The target was antibiotic biosynthesis monooxygenase.

Target sequence: MTVALMWEARATAGRGSELLEWARARTAELARRPLGSELLRAPQDRVLVLTWWDAAYDAELPELPEPDAELVTRAVHRWRFESLGPADG

Starting minibinder sequence: SAFVLDENTSQEEALRLIRENAVLIAINGEYSLYRLRDENGTTYYFLIKMDGTIFDSYSSPSEEEEEEEEQ

The predicted pose of the binder on its target:
């Protein structure tokens, strides 16, 4: 099964690019390598990281940490999904 | 951009266009995650709530932003 982990954070105003690079570095530092990763932006200086894993749905998986409090406006949002893959799967 | 989700698109029409053109890539008990790639190479992700409304959306960095970050 493929699990998708979603990590979403909102940077302090004007620091979205800094948060993006921080998240990129932390993704590279994960204890295990995901099958793939995606770094994304959203309005209001938000950053999203998706990682995909070959694991059972409830497996313990490496997660990105909380950023320094000065870099963000709130605690990060975290979601876990079952990845569906292609439409016929 | 031939596929358009712009400010003139109603929420109902936007949802229909997402369902018709985006690929459902992940689910859980609260959200469905869709991926849509436009003709310019920008990738969008949409979180859709179980009631069918758009909860949030995300996009890849623009080509211009990526060039500035590398240069």
């Amino acid at each position: 099964m493929t699990v998708a982990l979603m990590w979403e954070a909102r940077a302090t105003a004007g620091r979205g690019s800094e948060l993006l690079e921080w998240a990129r570095a932390r993704t590279a530092e994960l204890a295990r390598r995901p099958l793939g990763s995606e770094l994304l932006r959203a309005p209001q200086d938000r950053v999203l990281v998706l990682t995909w894993w070959d694991a059972a749905y409830d497996a313990e998986l490496p997660e990105l940490p909380e950023p320094d409090a000065e870099l963000v406006t709130r605690a990060v949002h975290r979601w876990r999904f079952e990845s569906l893959g292609p439409a016929d799967g | 951009s031939a596929f358009v989700l712009d400010e003139n698109t109603s929420q109902e029409e936007a949802l229909r266009l997402i369902r018709e053109n985006a690929v459902l890539i992940a689910i859980n008990g609260e959200y469905s995650l869709y991926r849509l790639r436009d003709e310019n190479g920008t990738t969008y992700y949409f979180l859709i709530k179980m009631d069918g409304t758009i909860f949030d959306s995300y996009s890849s960095p623009s080509e211009e932003e990526e060039e500035e970050e590398e240069q």

All structures and shifts in binding described here were computational predictions, and none was checked by experiment.

## Round 1: E30D

E30D shortened a binder loop residue that only grazed target W79. The substitution was neutral with respect to predicted affinity, and the starting design remained the incumbent. D30 made no lasting contact, suggesting that this position contributed little.

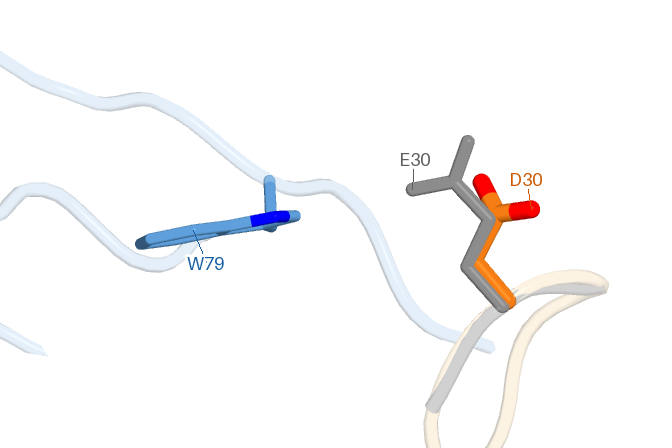
E30D near target W79, with the old side chain in gray, the new one in orange and the target residue in blue. Each close-up shows one of several predicted models, with close polar atoms joined by dashes; the description keeps to bonds found in a majority of the models.

## Round 2: S59R

This round examined S59R in binder strand 4, where serine shared a backbone hydrogen bond with target R41. Predicted binding was enhanced, and the change was kept. R59 preserved the bond and also lay against R41, so the added packing may have outweighed the like charges. Contact with target M6 passed from binder Y58 to L33.

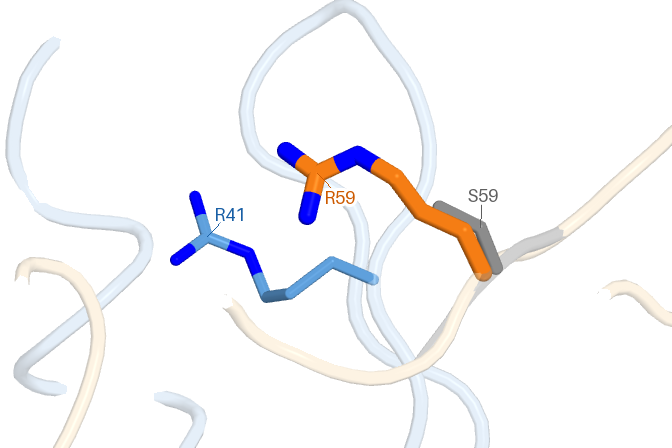
S59R beside target R41.

## Round 3: D56S

D56S removed a strand 4 carboxylate that formed a salt bridge with target R46 but sat near the acidic target E8. The change was a predicted improvement and was carried forward. S56 hydrogen-bonded to R46, probably preserving a polar link while relieving repulsion. Binder Y58 gained a hydrogen bond to E8 and traded target L40 for M6, while binder R37 paired with target E38.

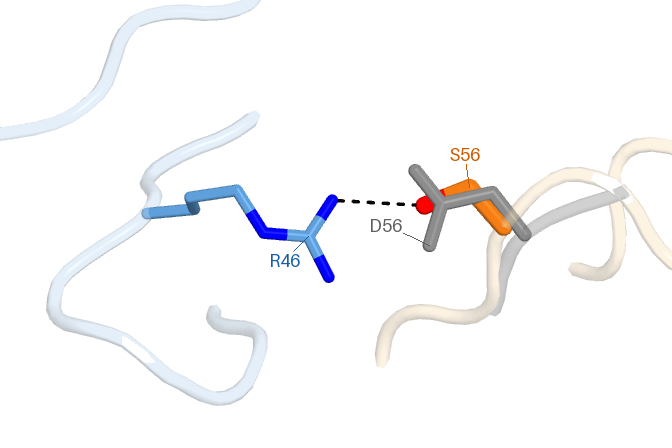
D56S beside target R46.

## Round 4: L47Y

L47Y replaced a strand 3 leucine that rested against target M6 and F81. Relative to the incumbent, the computed outcome was a large loss, and leucine was retained. The variant could not be placed reliably on the target, so its contacts were unknown. Tyrosine was plausibly too bulky or polar for this hydrophobic site.

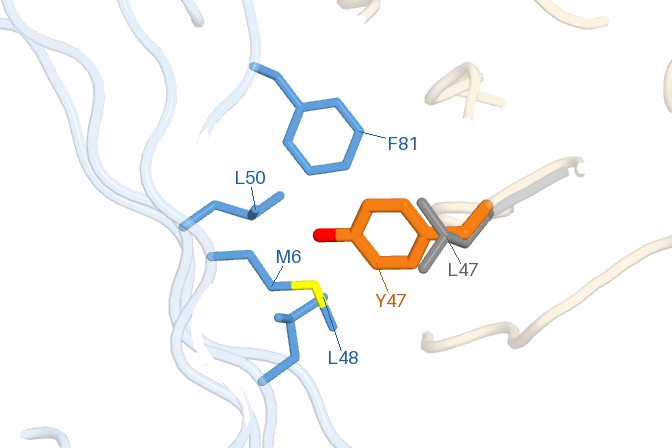
L47Y among target M6, L48, L50 and F81.

## Round 5: E66L and E69L

E66L and E69L replaced two glutamates in binder helix 2, of which only E69 engaged the target, through a salt bridge with R41. The pair was beneficial for predicted binding, and both were kept. L69 settled against target L20 and E21, whereas L66 made no persistent contact. Binder Y58 regained target L40, and the bridge from binder R37 to target E38 disappeared. Nonpolar packing by L69 and reduced negative charge were plausible reasons, but neither change was tested alone.

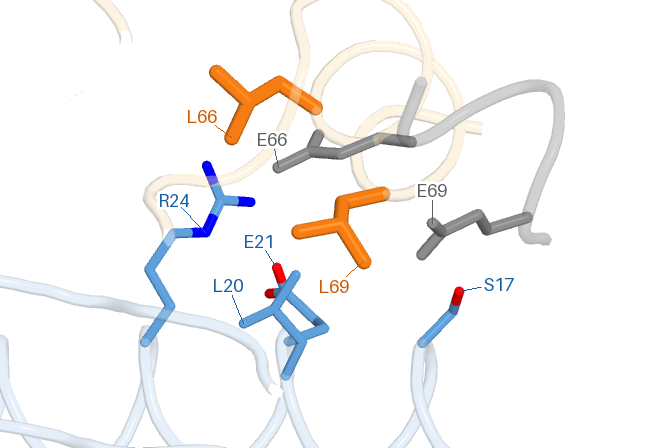
E69L and E66L with target S17, L20, E21 and R24, the old binder overlaid on the new pose.

## Round 6: E70S

E70S altered a helix 2 residue with no stable target contact. The substitution left predicted affinity about the same and was not adopted. S70 was similarly unengaged, consistent with a position outside the interface.

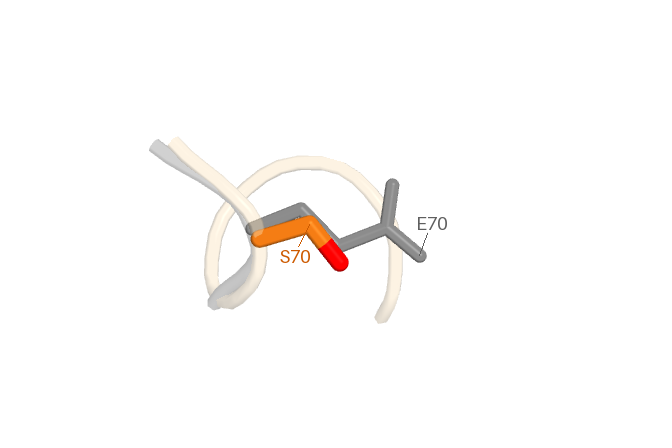
E70S, with no target residue near enough to draw.

## Round 7: E65R

This round examined E65R, reversing the charge of a helix 2 residue that lay against target R41 and formed a salt bridge with it. Predicted binding was diminished, and the incumbent stood. R65 found no lasting partner, and binder L69 left target L20 and E21. Losing the bridge may have unmoored the helix.

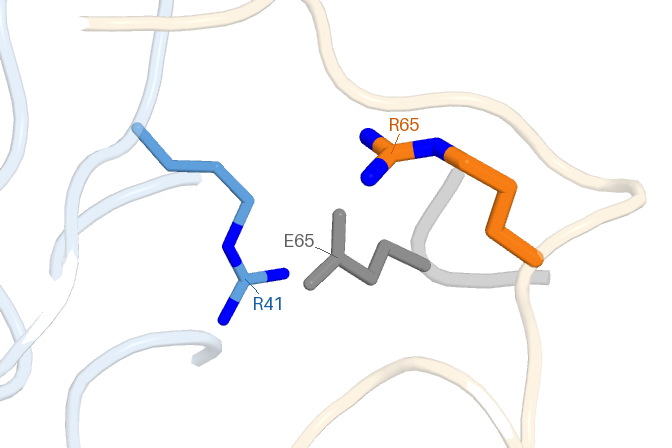
E65R near target R41, the old binder overlaid on the new pose.

## Round 8: I27Y

I27Y enlarged a strand 1 residue that touched target L84 and shared a backbone hydrogen bond with target E82. The change was predicted to be a wash and was not kept. Y27 held the bond but lost L84, and binder Y31 lost target F81. New contacts from binder A26, R35 and R37 to target S83, A87 and D88, respectively, may have compensated.

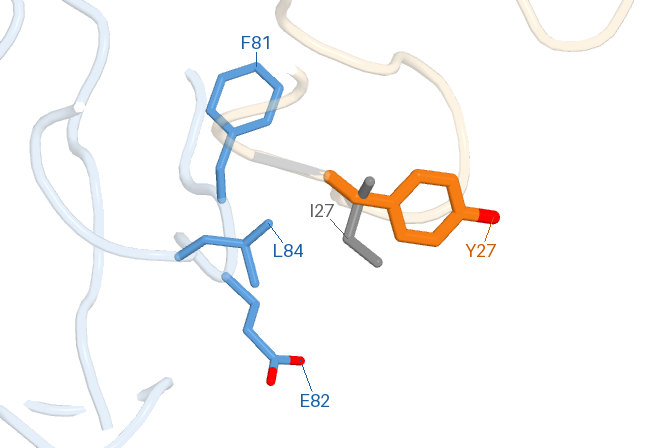
I27Y beside target F81, E82 and L84.

## Round 9: E65W

E65W put a large aromatic group in place of the helix 2 glutamate paired with target R41. The computed outcome against the incumbent was a loss, and E65 stayed. W65 contacted target S17, L20 and R41 and hydrogen-bonded to S17, while binder R37 bridged to target E38. These additions apparently could not replace the charge pairing with R41, which E65R had also removed.

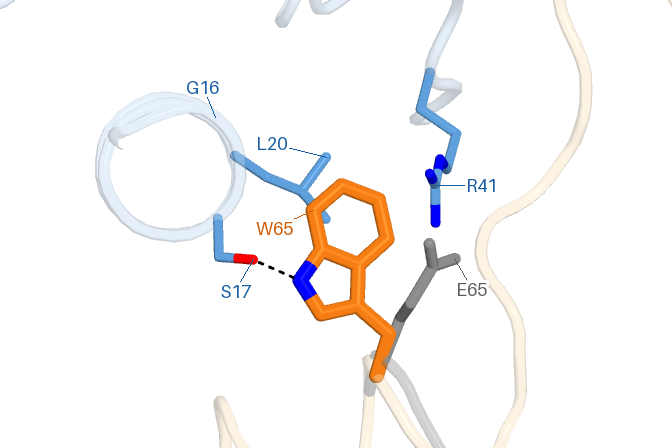
E65W among target G16, S17, L20 and R41.

## Round 10: I27R and S32L

I27R altered the strand 1 residue contacting target E82 and L84, and S32L a strand 2 residue with no regular partner. Together they were inconsequential for predicted binding, and neither was retained. R27 preserved both contacts, its aliphatic stem perhaps standing in for isoleucine, and L32 remained unengaged.

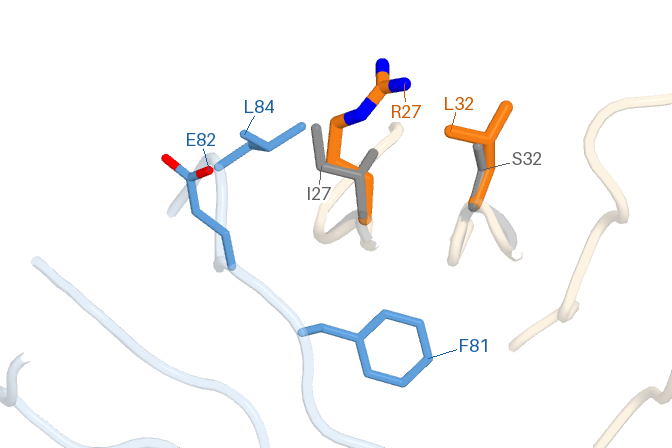
I27R and S32L with target F81, E82 and L84.

## Round 11: S56D and L69E

S56D and L69E restored two starting residues, replacing the serine bonded to target R46 and the leucine against target L20 and E21. The substitutions reduced predicted affinity and were discarded. D56 and E69 formed salt bridges with target R46 and R24 but approached the acidic target E8 and E21, respectively. Binder F55 lost its packing with target W79, as did binder Y58 with target M6 and E8. Repulsion and lost packing probably outweighed the bridges, although each change's share was unresolved.

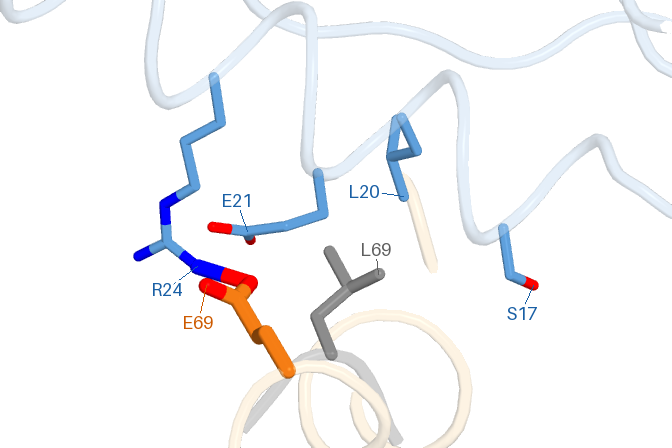
L69E among target S17, L20, E21 and R24.

## Round 12: N28W and R35Y

This round examined N28W and R35Y. Binder loop residue N28 had touched target F81 and hydrogen-bonded to the target R80 backbone, while R35 in strand 2 had formed a salt bridge with target D88. Modelled binding was diminished, and both changes were dropped. The binder adopted a different pose, with W28 against target E8, A42 and L48 and Y35 unengaged. One or both lost polar links may have helped set the original orientation.

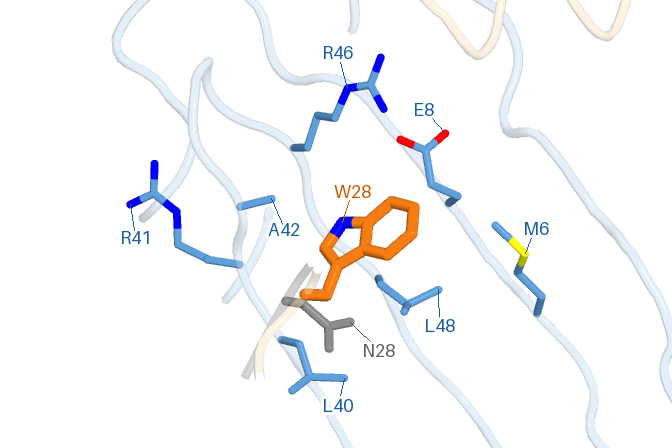
N28W with target residues including E8, A42 and L48, the old binder overlaid on the new pose.

## Round 13: A26M and I27S

A26M and I27S altered neighbors in strand 1, where alanine touched target F81 and isoleucine contacted target E82 and L84. The pair was a predicted setback and was rejected. M26 reached target A4 and W52 as well as F81, while S27 kept the E82 backbone bond but lost L84. Crowding by methionine or the loss of bulk at position 27 could have been responsible.

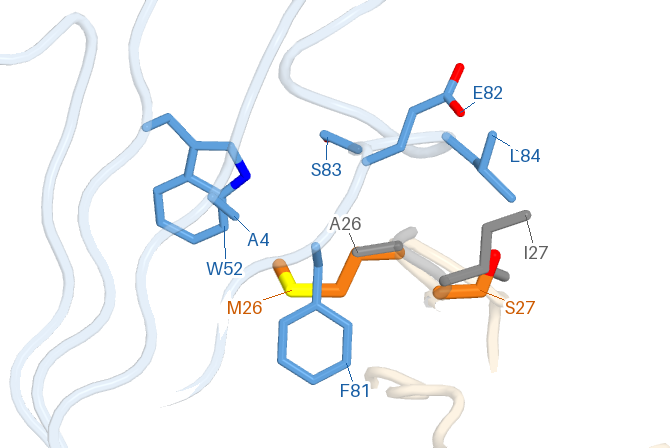
A26M and I27S with target A4, W52, F81, E82, S83 and L84.

## Round 14: R59Q and L69H

R59Q replaced the strand 4 residue bonded to the target R41 backbone, and L69H the helix 2 leucine against target L20 and E21. Compared with the incumbent, the predicted outcome was a loss, so neither was kept. Q59 maintained the backbone bond, but H69 made no sustained contact. Lost helix packing was a plausible cause, though a cost from R59Q could not be excluded.

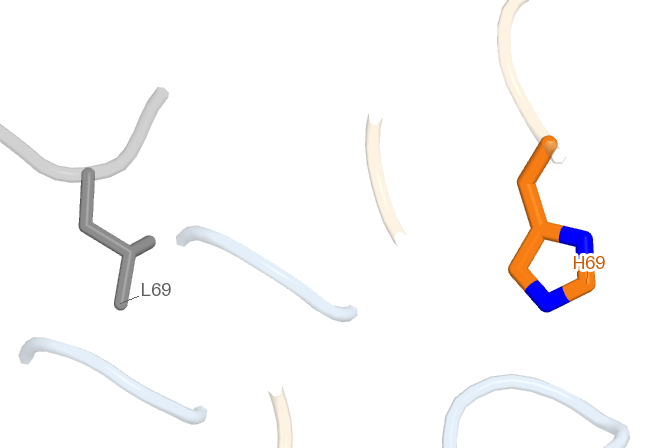
L69H, the old binder overlaid on the new pose, with no target residue near enough to draw.

## Round 15: A26L and S57R

A26L enlarged the strand 1 alanine against target F81, and S57R a strand 4 serine that brushed target R41, A42, P43 and R46. The pair was inconsequential for computed binding and was not adopted. L26 added target A4, W52 and S83, R57 stayed peripheral, and binder P61 reached target L39. These gains may have been offset as binder L33 and Y58 lost target L50 and M6, respectively.

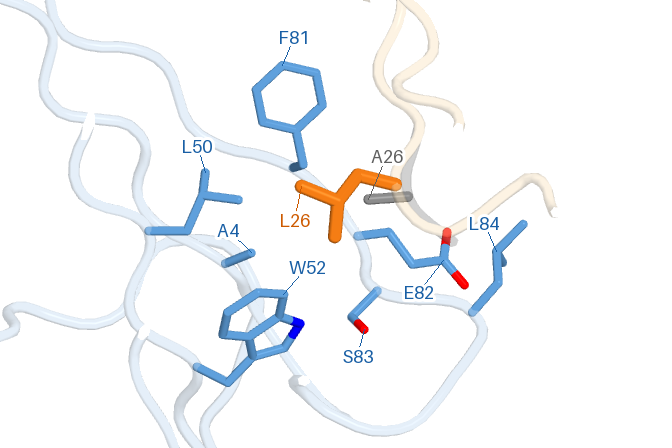
A26L with target residues including A4, W52, F81 and S83.

## Round 16: I27F and Y45V

I27F altered the strand 1 contact with target E82 and L84. Y45V replaced a strand 3 tyrosine that covered target E38, L40 and L50 and hydrogen-bonded to E38. The substitutions were neutral for predicted affinity, and the incumbent stood. F27 kept its contacts and added packing against E82, while V45 held both leucines but lost E38. Binder Y58 also lost target M6, but gains elsewhere, including a salt bridge from binder R37 to E38, may have balanced the losses.

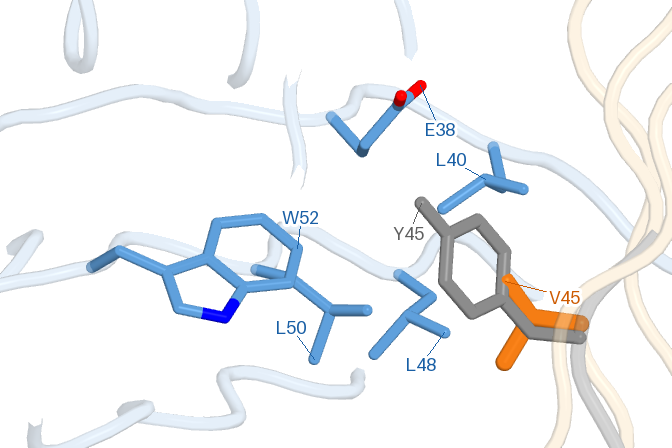
Y45V among target E38, L40, L48, L50 and W52.

## Round 17: L24P and Y58F

This round examined L24P in strand 1 and Y58F in strand 4. L24 had touched target L84, while Y58 had lain among target M6, E8, L40, A42 and L48, hydrogen-bonded to E8. Predicted binding was diminished, and neither change was kept. P24 still touched L84, and F58 retained all but E8. Binder I25 and P61 gained target W52 and L39, respectively, while binder Y31 lost target F81. Either the missing hydroxyl or strand distortion by proline could have explained the result.

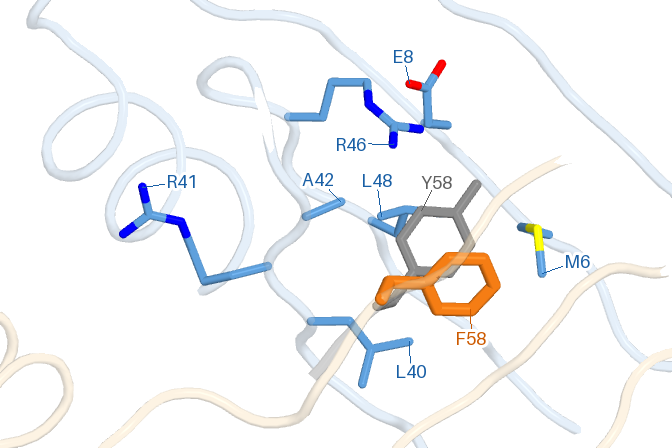
Y58F with target residues including M6, E8, L40, A42 and L48.

## Round 18: Y45N

Y45N placed a small polar residue at the strand 3 position covering target E38, L40 and L50. It was harmful to predicted binding and was rejected. N45 retained only L40, although binder R35 gained a salt bridge with E38. Valine had held both leucines and was tolerated alongside I27F, suggesting that nonpolar coverage mattered more here than the hydrogen bond.

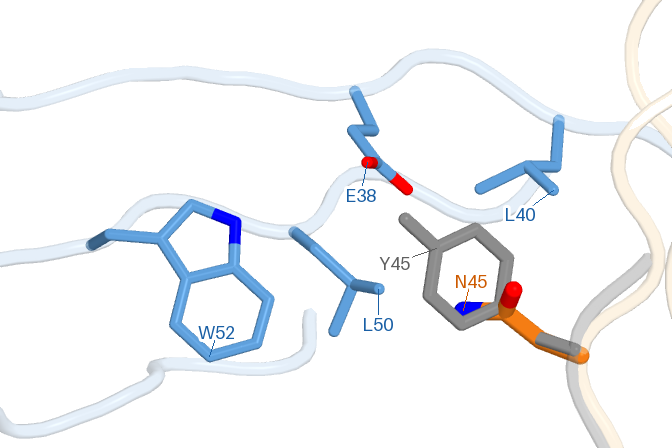
Y45N among target E38, L40, L50 and W52.

## Final design and target preferences

The best design carried D56S, S59R, E66L and E69L. It was predicted to bind far better than the starting design, with a confidently modelled interface.

Final sequence: SAFVLDENTSQEEALRLIRENAVLIAINGEYSLYRLRDENGTTYYFLIKMDGTIFSSYRSPSEEELEELEQ

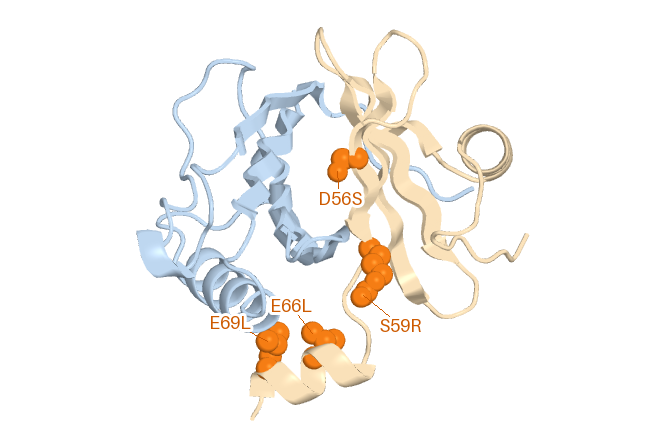
The final complex, with the target in pale blue, the binder in pale orange and side chains differing from the start as orange spheres.

The predictions favored a binder sheet held by backbone hydrogen bonds, from positions 25 and 27 to target L84 and E82 and from position 59 to target R41. Between these edges, they favored nonpolar coverage: leucine at 47 against target M6 and F81, and a hydrophobic or aromatic residue at 45 over target L40 and L50. Tyrosine at 58 supplied both packing and a hydrogen bond to target E8. Serine was preferred to aspartate at 56, and arginine to serine at 59. In helix 2, the predictions favored glutamate at 65 opposite target R41 and, on evidence from paired changes, leucine at 69 against target L20.

They argued most strongly against tyrosine at binder position 47, and also against asparagine at 45, losing the acid at 65, placing acids near target E8 and probably E21, and replacing binder N28 and R35 together with aromatics. Binder position 27 tolerated several large side chains, and the changes at 30 and 70 made little predicted difference.